Shaping a minibinder against profilin

The target was profilin, a small actin-binding protein, from Carpediemonas membranifera. The site lay along its N-terminal helix and the following loop, extending to a second loop and the C-terminal helix.

Target sequence: MSWQEYVDVQLLSTGTLRHAAILGHAGDVWATSNGFNIDQAEIAKIIKGHDDFSILQTGGLTLNGMKYTFIRGDDKTLYMKKLTNGVFLRKTQQAIIVGVHDDQQVPEPAALTVAKLGDYLESVGY

Starting minibinder, 73 residues: SEEARARIRELRREFYRVIREGANGPTEEQKAEALRLHLEIYRVVRDNGIRAGRMLYESWQALMEFMGKPPNQ

This is the structural model for those sequences.
Amino acid sequence: MSWQEYVDVQLLSTGTLRHAAILGHAGDVWATSNGFNIDQAEIAKIIKGHDDFSILQTGGLTLNGMKYTFIRGDDKTLYMKKLTNGVFLRKTQQAIIVGVHDDQQVPEPAALTVAKLGDYLESVGY
Amino acid sequence: SEEARARIRELRREFYRVIREGANGPTEEQKAEALRLHLEIYRVVRDNGIRAGRMLYESWQALMEFMGKPPNQ
Repeated sequence: MSWQEYVDVQLLSTGTLRHAAILGHAGDVWATSNGFNIDQAEIAKIIKGHDDFSILQTGGLTLNGMKYTFIRGDDKTLYMKKLTNGVFLRKTQQAIIVGVHDDQQVPEPAALTVAKLGDYLESVGY
Repeated sequence: SEEARARIRELRREFYRVIREGANGPTEEQKAEALRLHLEIYRVVRDNGIRAGRMLYESWQALMEFMGKPPNQ
């Protein structure tokens, strides 16, 4: 299964996410959904934010033209919001899974969708 | 659009027919067909801006069960 197939089948086709992407820790995009553009500066901030929440707590995070506010995080997953829009950022050994939901999706199924793929990638060394 | 919604209904009928026919042990051809139909439903929903998240999630769950232990399990 290609990285684009992971985004399309395991993330987007679940109906729980408006946008999705899989990123490498080197700041590279492995796959993304149509119309979801993440630039290198945004990726760098995601990576720094997983290491230091204060970067996101003070400055937020802009993705695809929308600025999100930090809500919570643990050692693997960050959650950020703008009104009814939310983004889950799951870090694995080699990747970061990005899942965006809007007002047509609830956060809990979106979180589960991102976590399940993240757990799988960890289990196979990604 | 009414045309897109009609297409979705037709695809869903076909999808659940494949699921029913393969309920006692789906062949690889039946798994591939179910996957193709689900993705086509997703594409019609996406391309027409239709609000169908619950419907997509239900068919995705049915697909994962039908395919038996997909990568996300």

All structures and binding effects here came from computation, not experiment.

From the binder's second helix, L35, H38, L39 and Y42 met profilin's V9, L12 and S13. From its third, L56, Y57 and W60 covered profilin's V9 and the T14–T16 loop. Each trial began from the best design so far, the parent. Throughout, substituted residues are the binder's, and the partners they touch are profilin's.

The first trial made L56→F, where leucine rested against profilin's G15. At a quick pass, the prediction was that it badly hurt binding. No reliable pose emerged. Glycine offers only backbone to lean on, and the larger ring probably did not fit there.

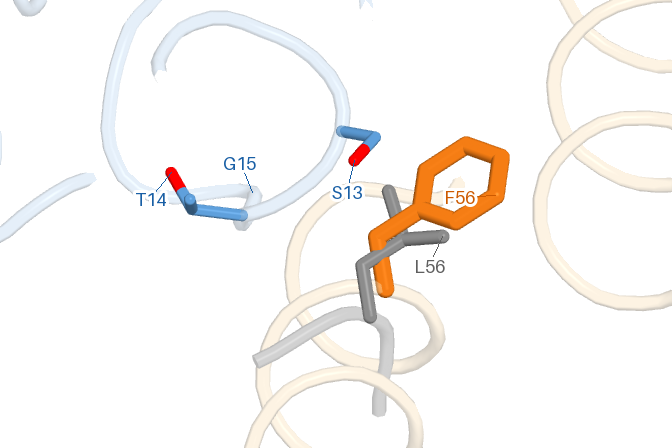
L56→F beside profilin's S13, T14 and G15, with the old side chain gray, the new one orange and target residues blue. Dashes in these pictures mark polar contacts in a single prediction; a bond that most other predictions lack is treated as absent in the text.

The second trial combined L35→V, R51→E and L56→D, whose original residues touched V9, Q104 and G15, respectively. The variant showed far poorer predicted binding and could not be placed with confidence. Burying aspartate against backbone may have been costly, though its effect was not isolated.

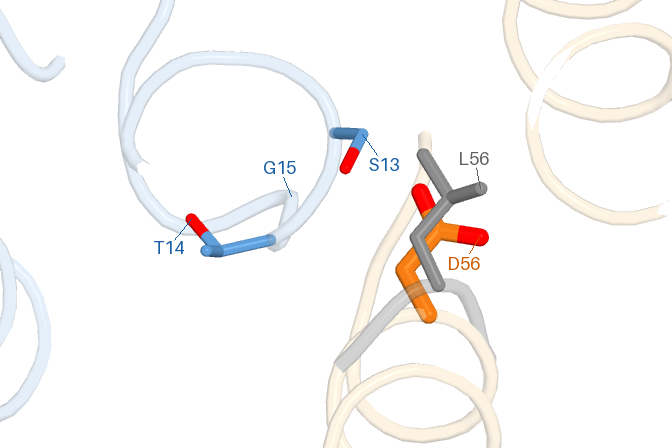
L56→D laid onto the parent's pose, near profilin's S13, T14 and G15.

Next came H38→F, L39→A and Y57→F. The histidine hydrogen-bonded to the side chain and backbone of S13, and the leucine touched V9. The tyrosine lay against T14 and T16, its backbone bonded to that of T14. Modelled binding was much worse than the parent's, with no dependable pose. Phenylalanine cannot replace histidine's hydrogen bonds, and alanine covers less of a valine, so either loss could have contributed.

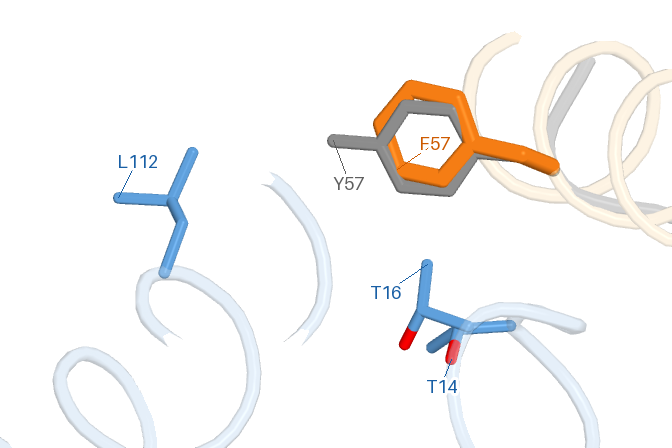
Y57→F laid onto the parent's pose, near profilin's T14, T16 and L112.

The fourth trial joined H38→F, at the S13 contact, to Y42→R and G53→R. The tyrosine sat on L12 and S13, while the glycine grazed T14 and G15. The substitutions sharply reduced predicted affinity and left the binder's placement uncertain. Two long, charged side chains may have crowded the site, compounding the loss of histidine.

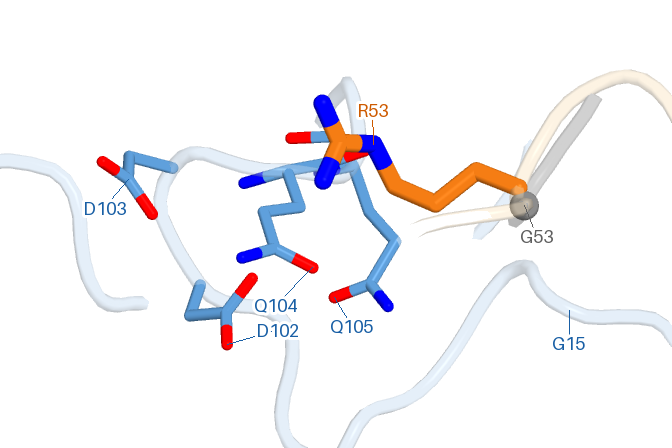
G53→R laid onto the parent's pose, near profilin's G15 and D102 through Q105.

The fifth trial made H38→T, W60→L and N72→Y. H38 bonded to S13, W60 covered T14 and bonded to V9's backbone, and N72 touched K116. Under these changes, the interface was expected to become weaker. The binder sat differently, with T38 only brushing V9 and Y72 brushing Y126. L60 lay against V9 and Q10, making a backbone hydrogen bond to the latter. These contacts apparently did not repay those surrendered.

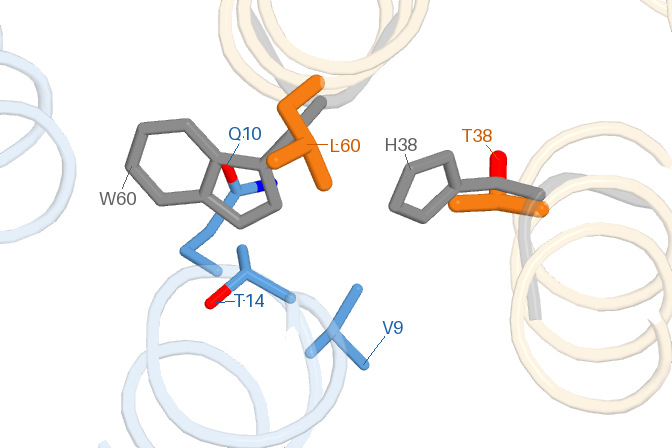
W60→L and H38→T near profilin's V9, Q10 and T14, with the parent laid onto the variant's pose.

Y42→S, R51→N and Y57→N then replaced the residues touching L12 and S13, Q104, and T14 and T16. In the model, this seemed to hurt binding severely, and no clear pose was found. Small polar side chains probably could not supply the surface of two aromatic rings.

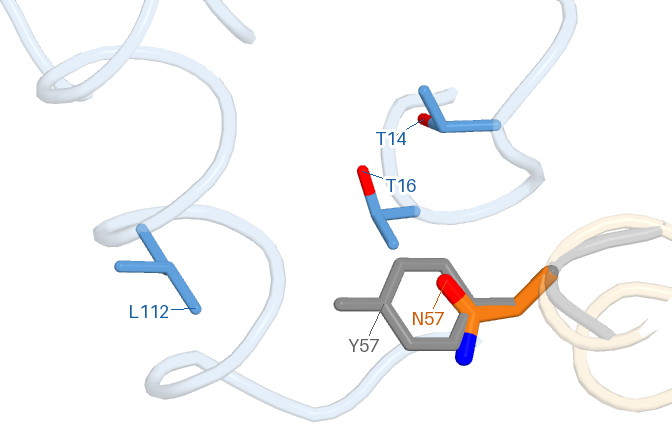
Y57→N laid onto the parent's pose, near profilin's T14, T16 and L112.

The seventh trial made Y42→E, L56→N and N72→E, at the contacts with L12 and S13, G15, and K116. This variant showed much poorer computed binding, without a trustworthy pose. Polar groups pay to shed water, and the surfaces facing positions 42 and 56 may have offered little in return.

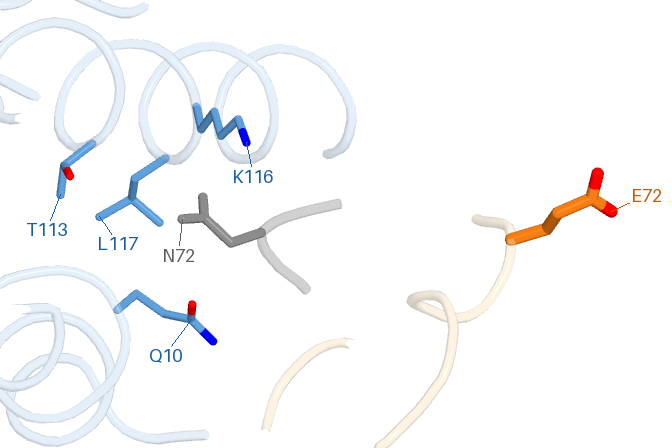
N72→E laid onto the parent's pose, near profilin's Q10, T113, K116 and L117.

Y42→K alone exchanged the ring lying on L12 and S13 for lysine. Predicted binding fell far below the parent's. The variant's contacts could not be assigned, but a flexible, charged chain was presumably a poor substitute for a flat ring.

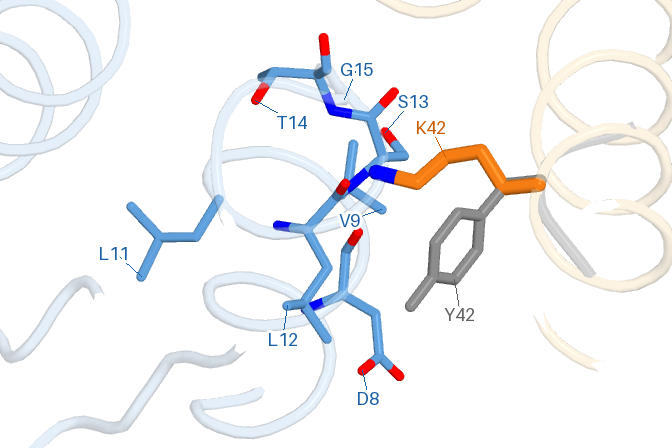
Y42→K laid onto the parent's pose, near profilin's D8, V9 and L11 through G15.

The ninth trial combined L56→H, Y57→V and Q73→V. The first two positions covered the T14–T16 loop, while Q73 scarcely reached K116. The substitutions greatly reduced modelled affinity and gave no convincing pose. I suspect disturbed packing over the loop, although the three effects could not be separated.

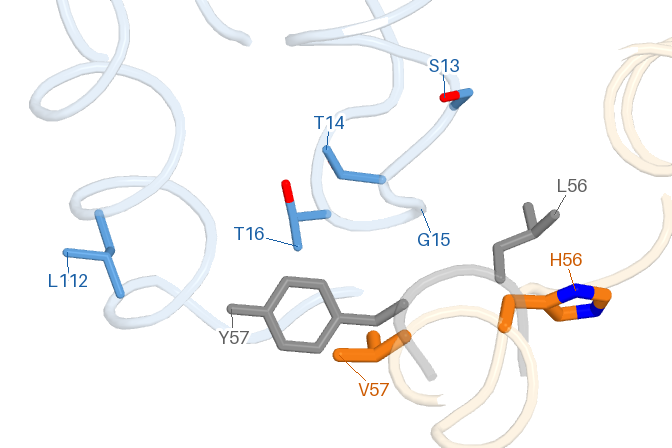
Y57→V and L56→H laid onto the parent's pose, near profilin's S13 through T16 and L112.

M67→Y changed a third-helix residue with no lasting contact with profilin. Under this substitution, the interface was predicted to become stronger, and the variant became the parent. Y67 made no lasting contact either. Elsewhere, the binder's Y57 traded packing on T14 for P109, and W60 lost its bond to V9's backbone. The helix may have settled differently, but the contacts did not explain the gain.

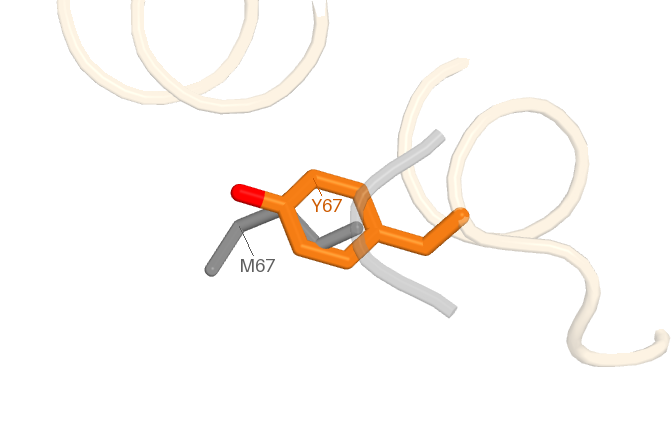
M67→Y, with no profilin residue close enough to draw.

On that parent came Y42→K, R54→Y and P71→L. Y42 covered L12 and S13, R54 grazed Q104, and P71 had no consistent partner. The combination seemed to hurt predicted binding badly, leaving no reliable pose. Y42→K had been damaging alone and may have been sufficient here.

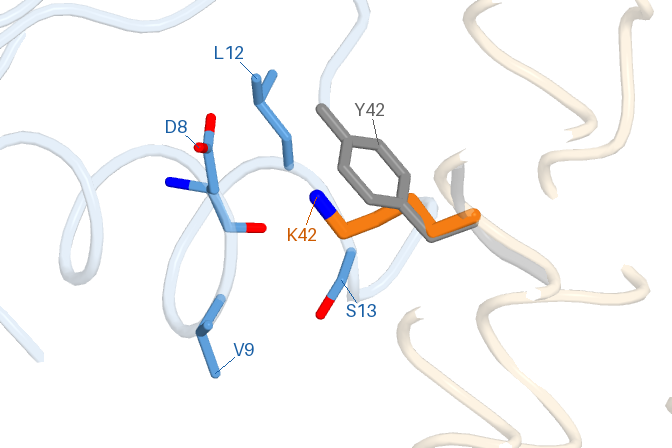
Y42→K laid onto the parent's pose, near profilin's D8, V9, L12 and S13.

S59→A removed a hydroxyl from a third-helix position that did not regularly touch profilin. The variant showed poorer predicted binding. Alanine also stayed out of contact, so the interface offered no explanation.

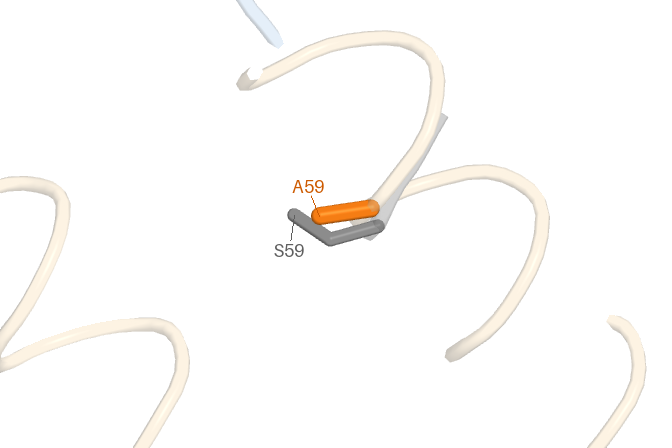
S59→A, with no profilin residue close enough to draw.

The thirteenth trial made A23→E, G53→T and P71→S. Only the glycine reached profilin, lightly touching G15 and Q105. Computed binding was on par with that of the parent, which was retained. T53 packed against Q104 and Q105, and the binder's R51 switched from packing on Q104 to hydrogen-bonding with it. However, L56 left G15 and Y57 lost its backbone bond to T14, so gains and losses may have cancelled.

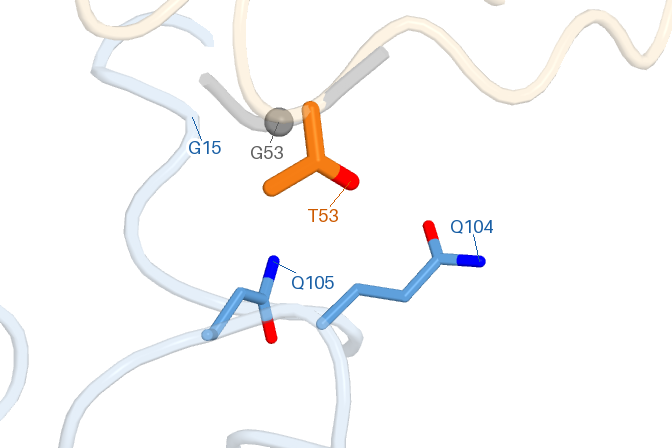
G53→T beside profilin's G15, Q104 and Q105.

E14→Q, V45→A and G53→P followed. Again only the glycine reached profilin, at G15 and Q105. The substitutions enhanced predicted affinity, and all three joined M67→Y in the new parent. Q14 and A45 stayed out of contact, while P53 packed against Q104 and Q105. The binder's P71 gained a backbone hydrogen bond to Q10, and R51 stopped packing on Q104. Unlike the threonine variant, this one kept the L56 and Y57 contacts. Proline may have filled the gap while steadying the start of the third helix, though it was never tested alone.

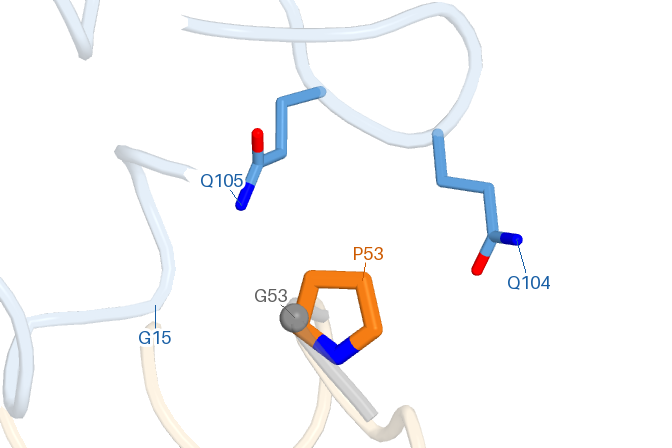
G53→P beside profilin's G15, Q104 and Q105.

H38→I replaced the histidine that both packed against S13 and bonded to its side chain and backbone. By the prediction, this seemed to hurt binding heavily. No pose was dependable, probably because isoleucine's side chain cannot form those bonds.

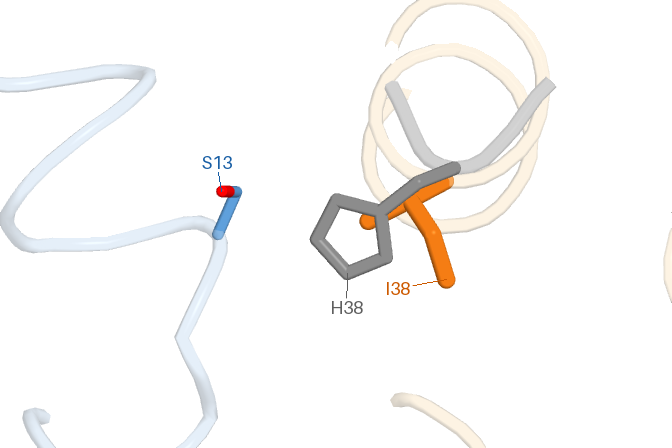
H38→I laid onto the parent's pose, near profilin's S13.

The sixteenth trial made Y42→F, P53→D and Y57→A. Y42 touched L12 and S13, P53 touched Q104 and Q105, and Y57 engaged T14, T16 and P109. The variant showed far poorer modelled binding. The binder shifted, none of the new residues held a contact, and L56 left G15. Disturbing several supports together probably dislodged it, so this said little about Y42's hydroxyl alone.

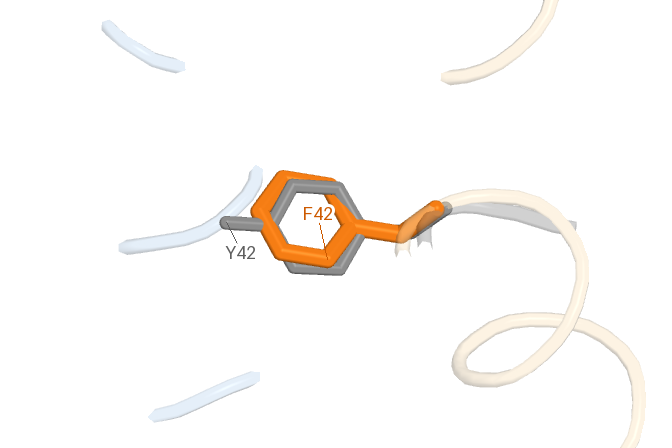
Y42→F with the parent laid onto the variant's pose and no profilin residue close enough to draw.

L39→E put an acid where leucine touched V9. Expected binding was far worse than the parent's. The binder moved, E39 merely skimmed S13, and P71 lost its bond to Q10. A carboxylate was probably a poor partner for the nonpolar valine.

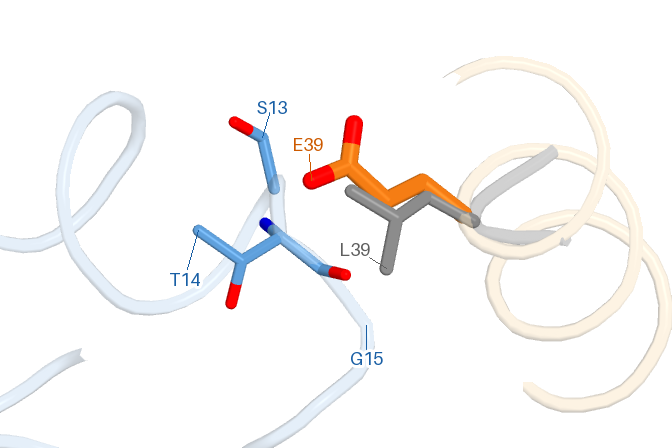
L39→E near profilin's S13, T14 and G15, with the parent laid onto the variant's pose.

Next were R51→L, P53→Y and W60→Y. The arginine formed a salt bridge with D102, close to profilin's like-charged R18. The proline touched Q104 and Q105, and the tryptophan V9 and T14. The substitutions strongly reduced computed affinity. In a shifted pose, L51 grazed R18, Y53 bonded to R18 and packed against it and both glutamines, and Y60 kept only T14. The binder's Y42 and R46 picked up D8, but H38 lost its bond to S13's side chain, L56 left G15, and Y57 lost its backbone bond to T14. New peripheral contacts apparently could not replace central ones.

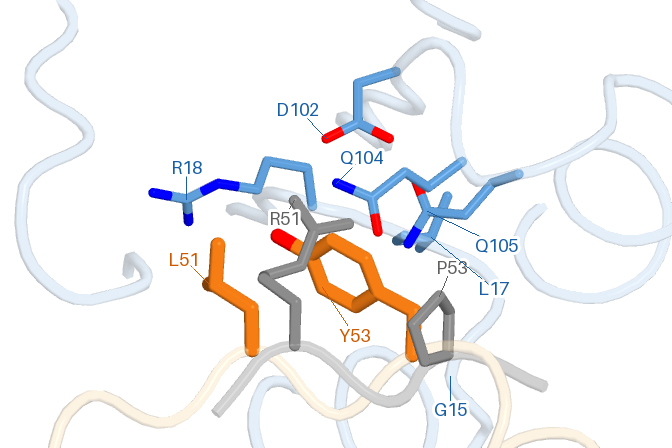
P53→Y and R51→L near profilin's R18, D102, Q104 and Q105.

L39→F put a ring in place of the leucine on V9. Under this substitution, the interface was predicted to become much weaker. F39 touched both D8 and V9, but the binder shifted and P71 lost its bond to Q10. Together with the glutamate result, this suggested that both shape and nonpolar character mattered here.

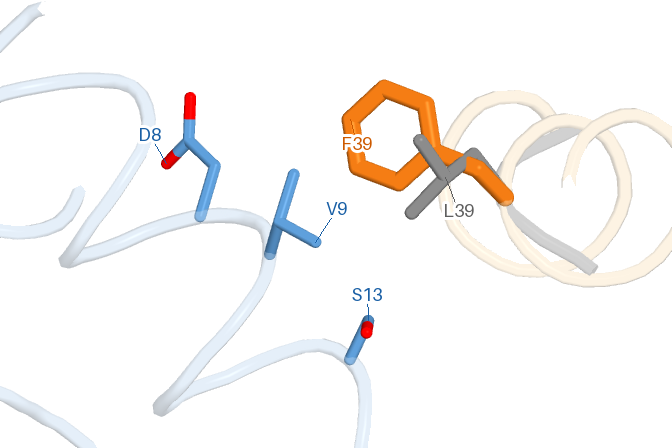
L39→F beside profilin's D8, V9 and S13.

The best design came from the fourteenth trial and carried E14→Q, V45→A, G53→P and M67→Y. Its predicted binding was far better than the starting design's, and its interface was modelled with confidence.

Final sequence: SEEARARIRELRRQFYRVIREGANGPTEEQKAEALRLHLEIYRVARDNGIRAPRMLYESWQALMEFYGKPPNQ

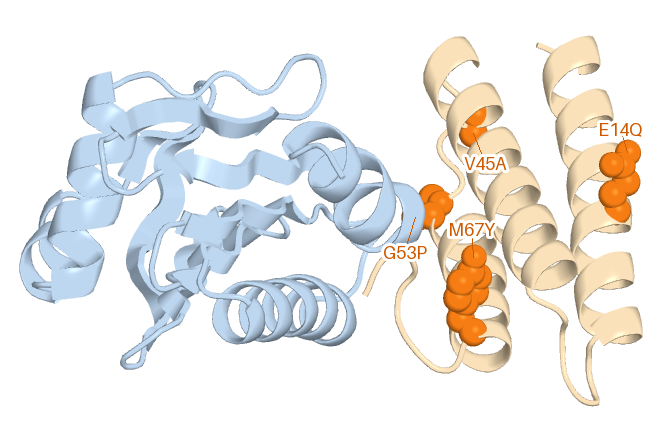
The final complex, with profilin pale blue, the binder pale orange and side chains that differ from the start as orange spheres.

The predictions favored a binder fitted closely over profilin's V9 through T16. On the binder's second helix, that meant histidine at 38 to hydrogen-bond with S13, leucine at 39 against V9, and tyrosine at 42 across L12 and S13. On the third, it meant leucine at 56 over G15, tyrosine at 57 on T16 and P109 with its backbone bonded to T14, and tryptophan at 60 over V9 and T14. The evidence for 57 and 60 came only from combined substitutions.

At the edge, the favored design placed a compact proline at 53 against Q104 and Q105, arginine at 51 by D102, and its tail against Q10, M1 and Y120. Away from the interface, the predictions preferred tyrosine at 67 and serine at 59, for unclear reasons. They argued against losing hydrogen bonding at 38, introducing charge at 39 or 42, enlarging the leucines at 39 or 56 to phenylalanine, and gaining edge contacts at the expense of the central fit.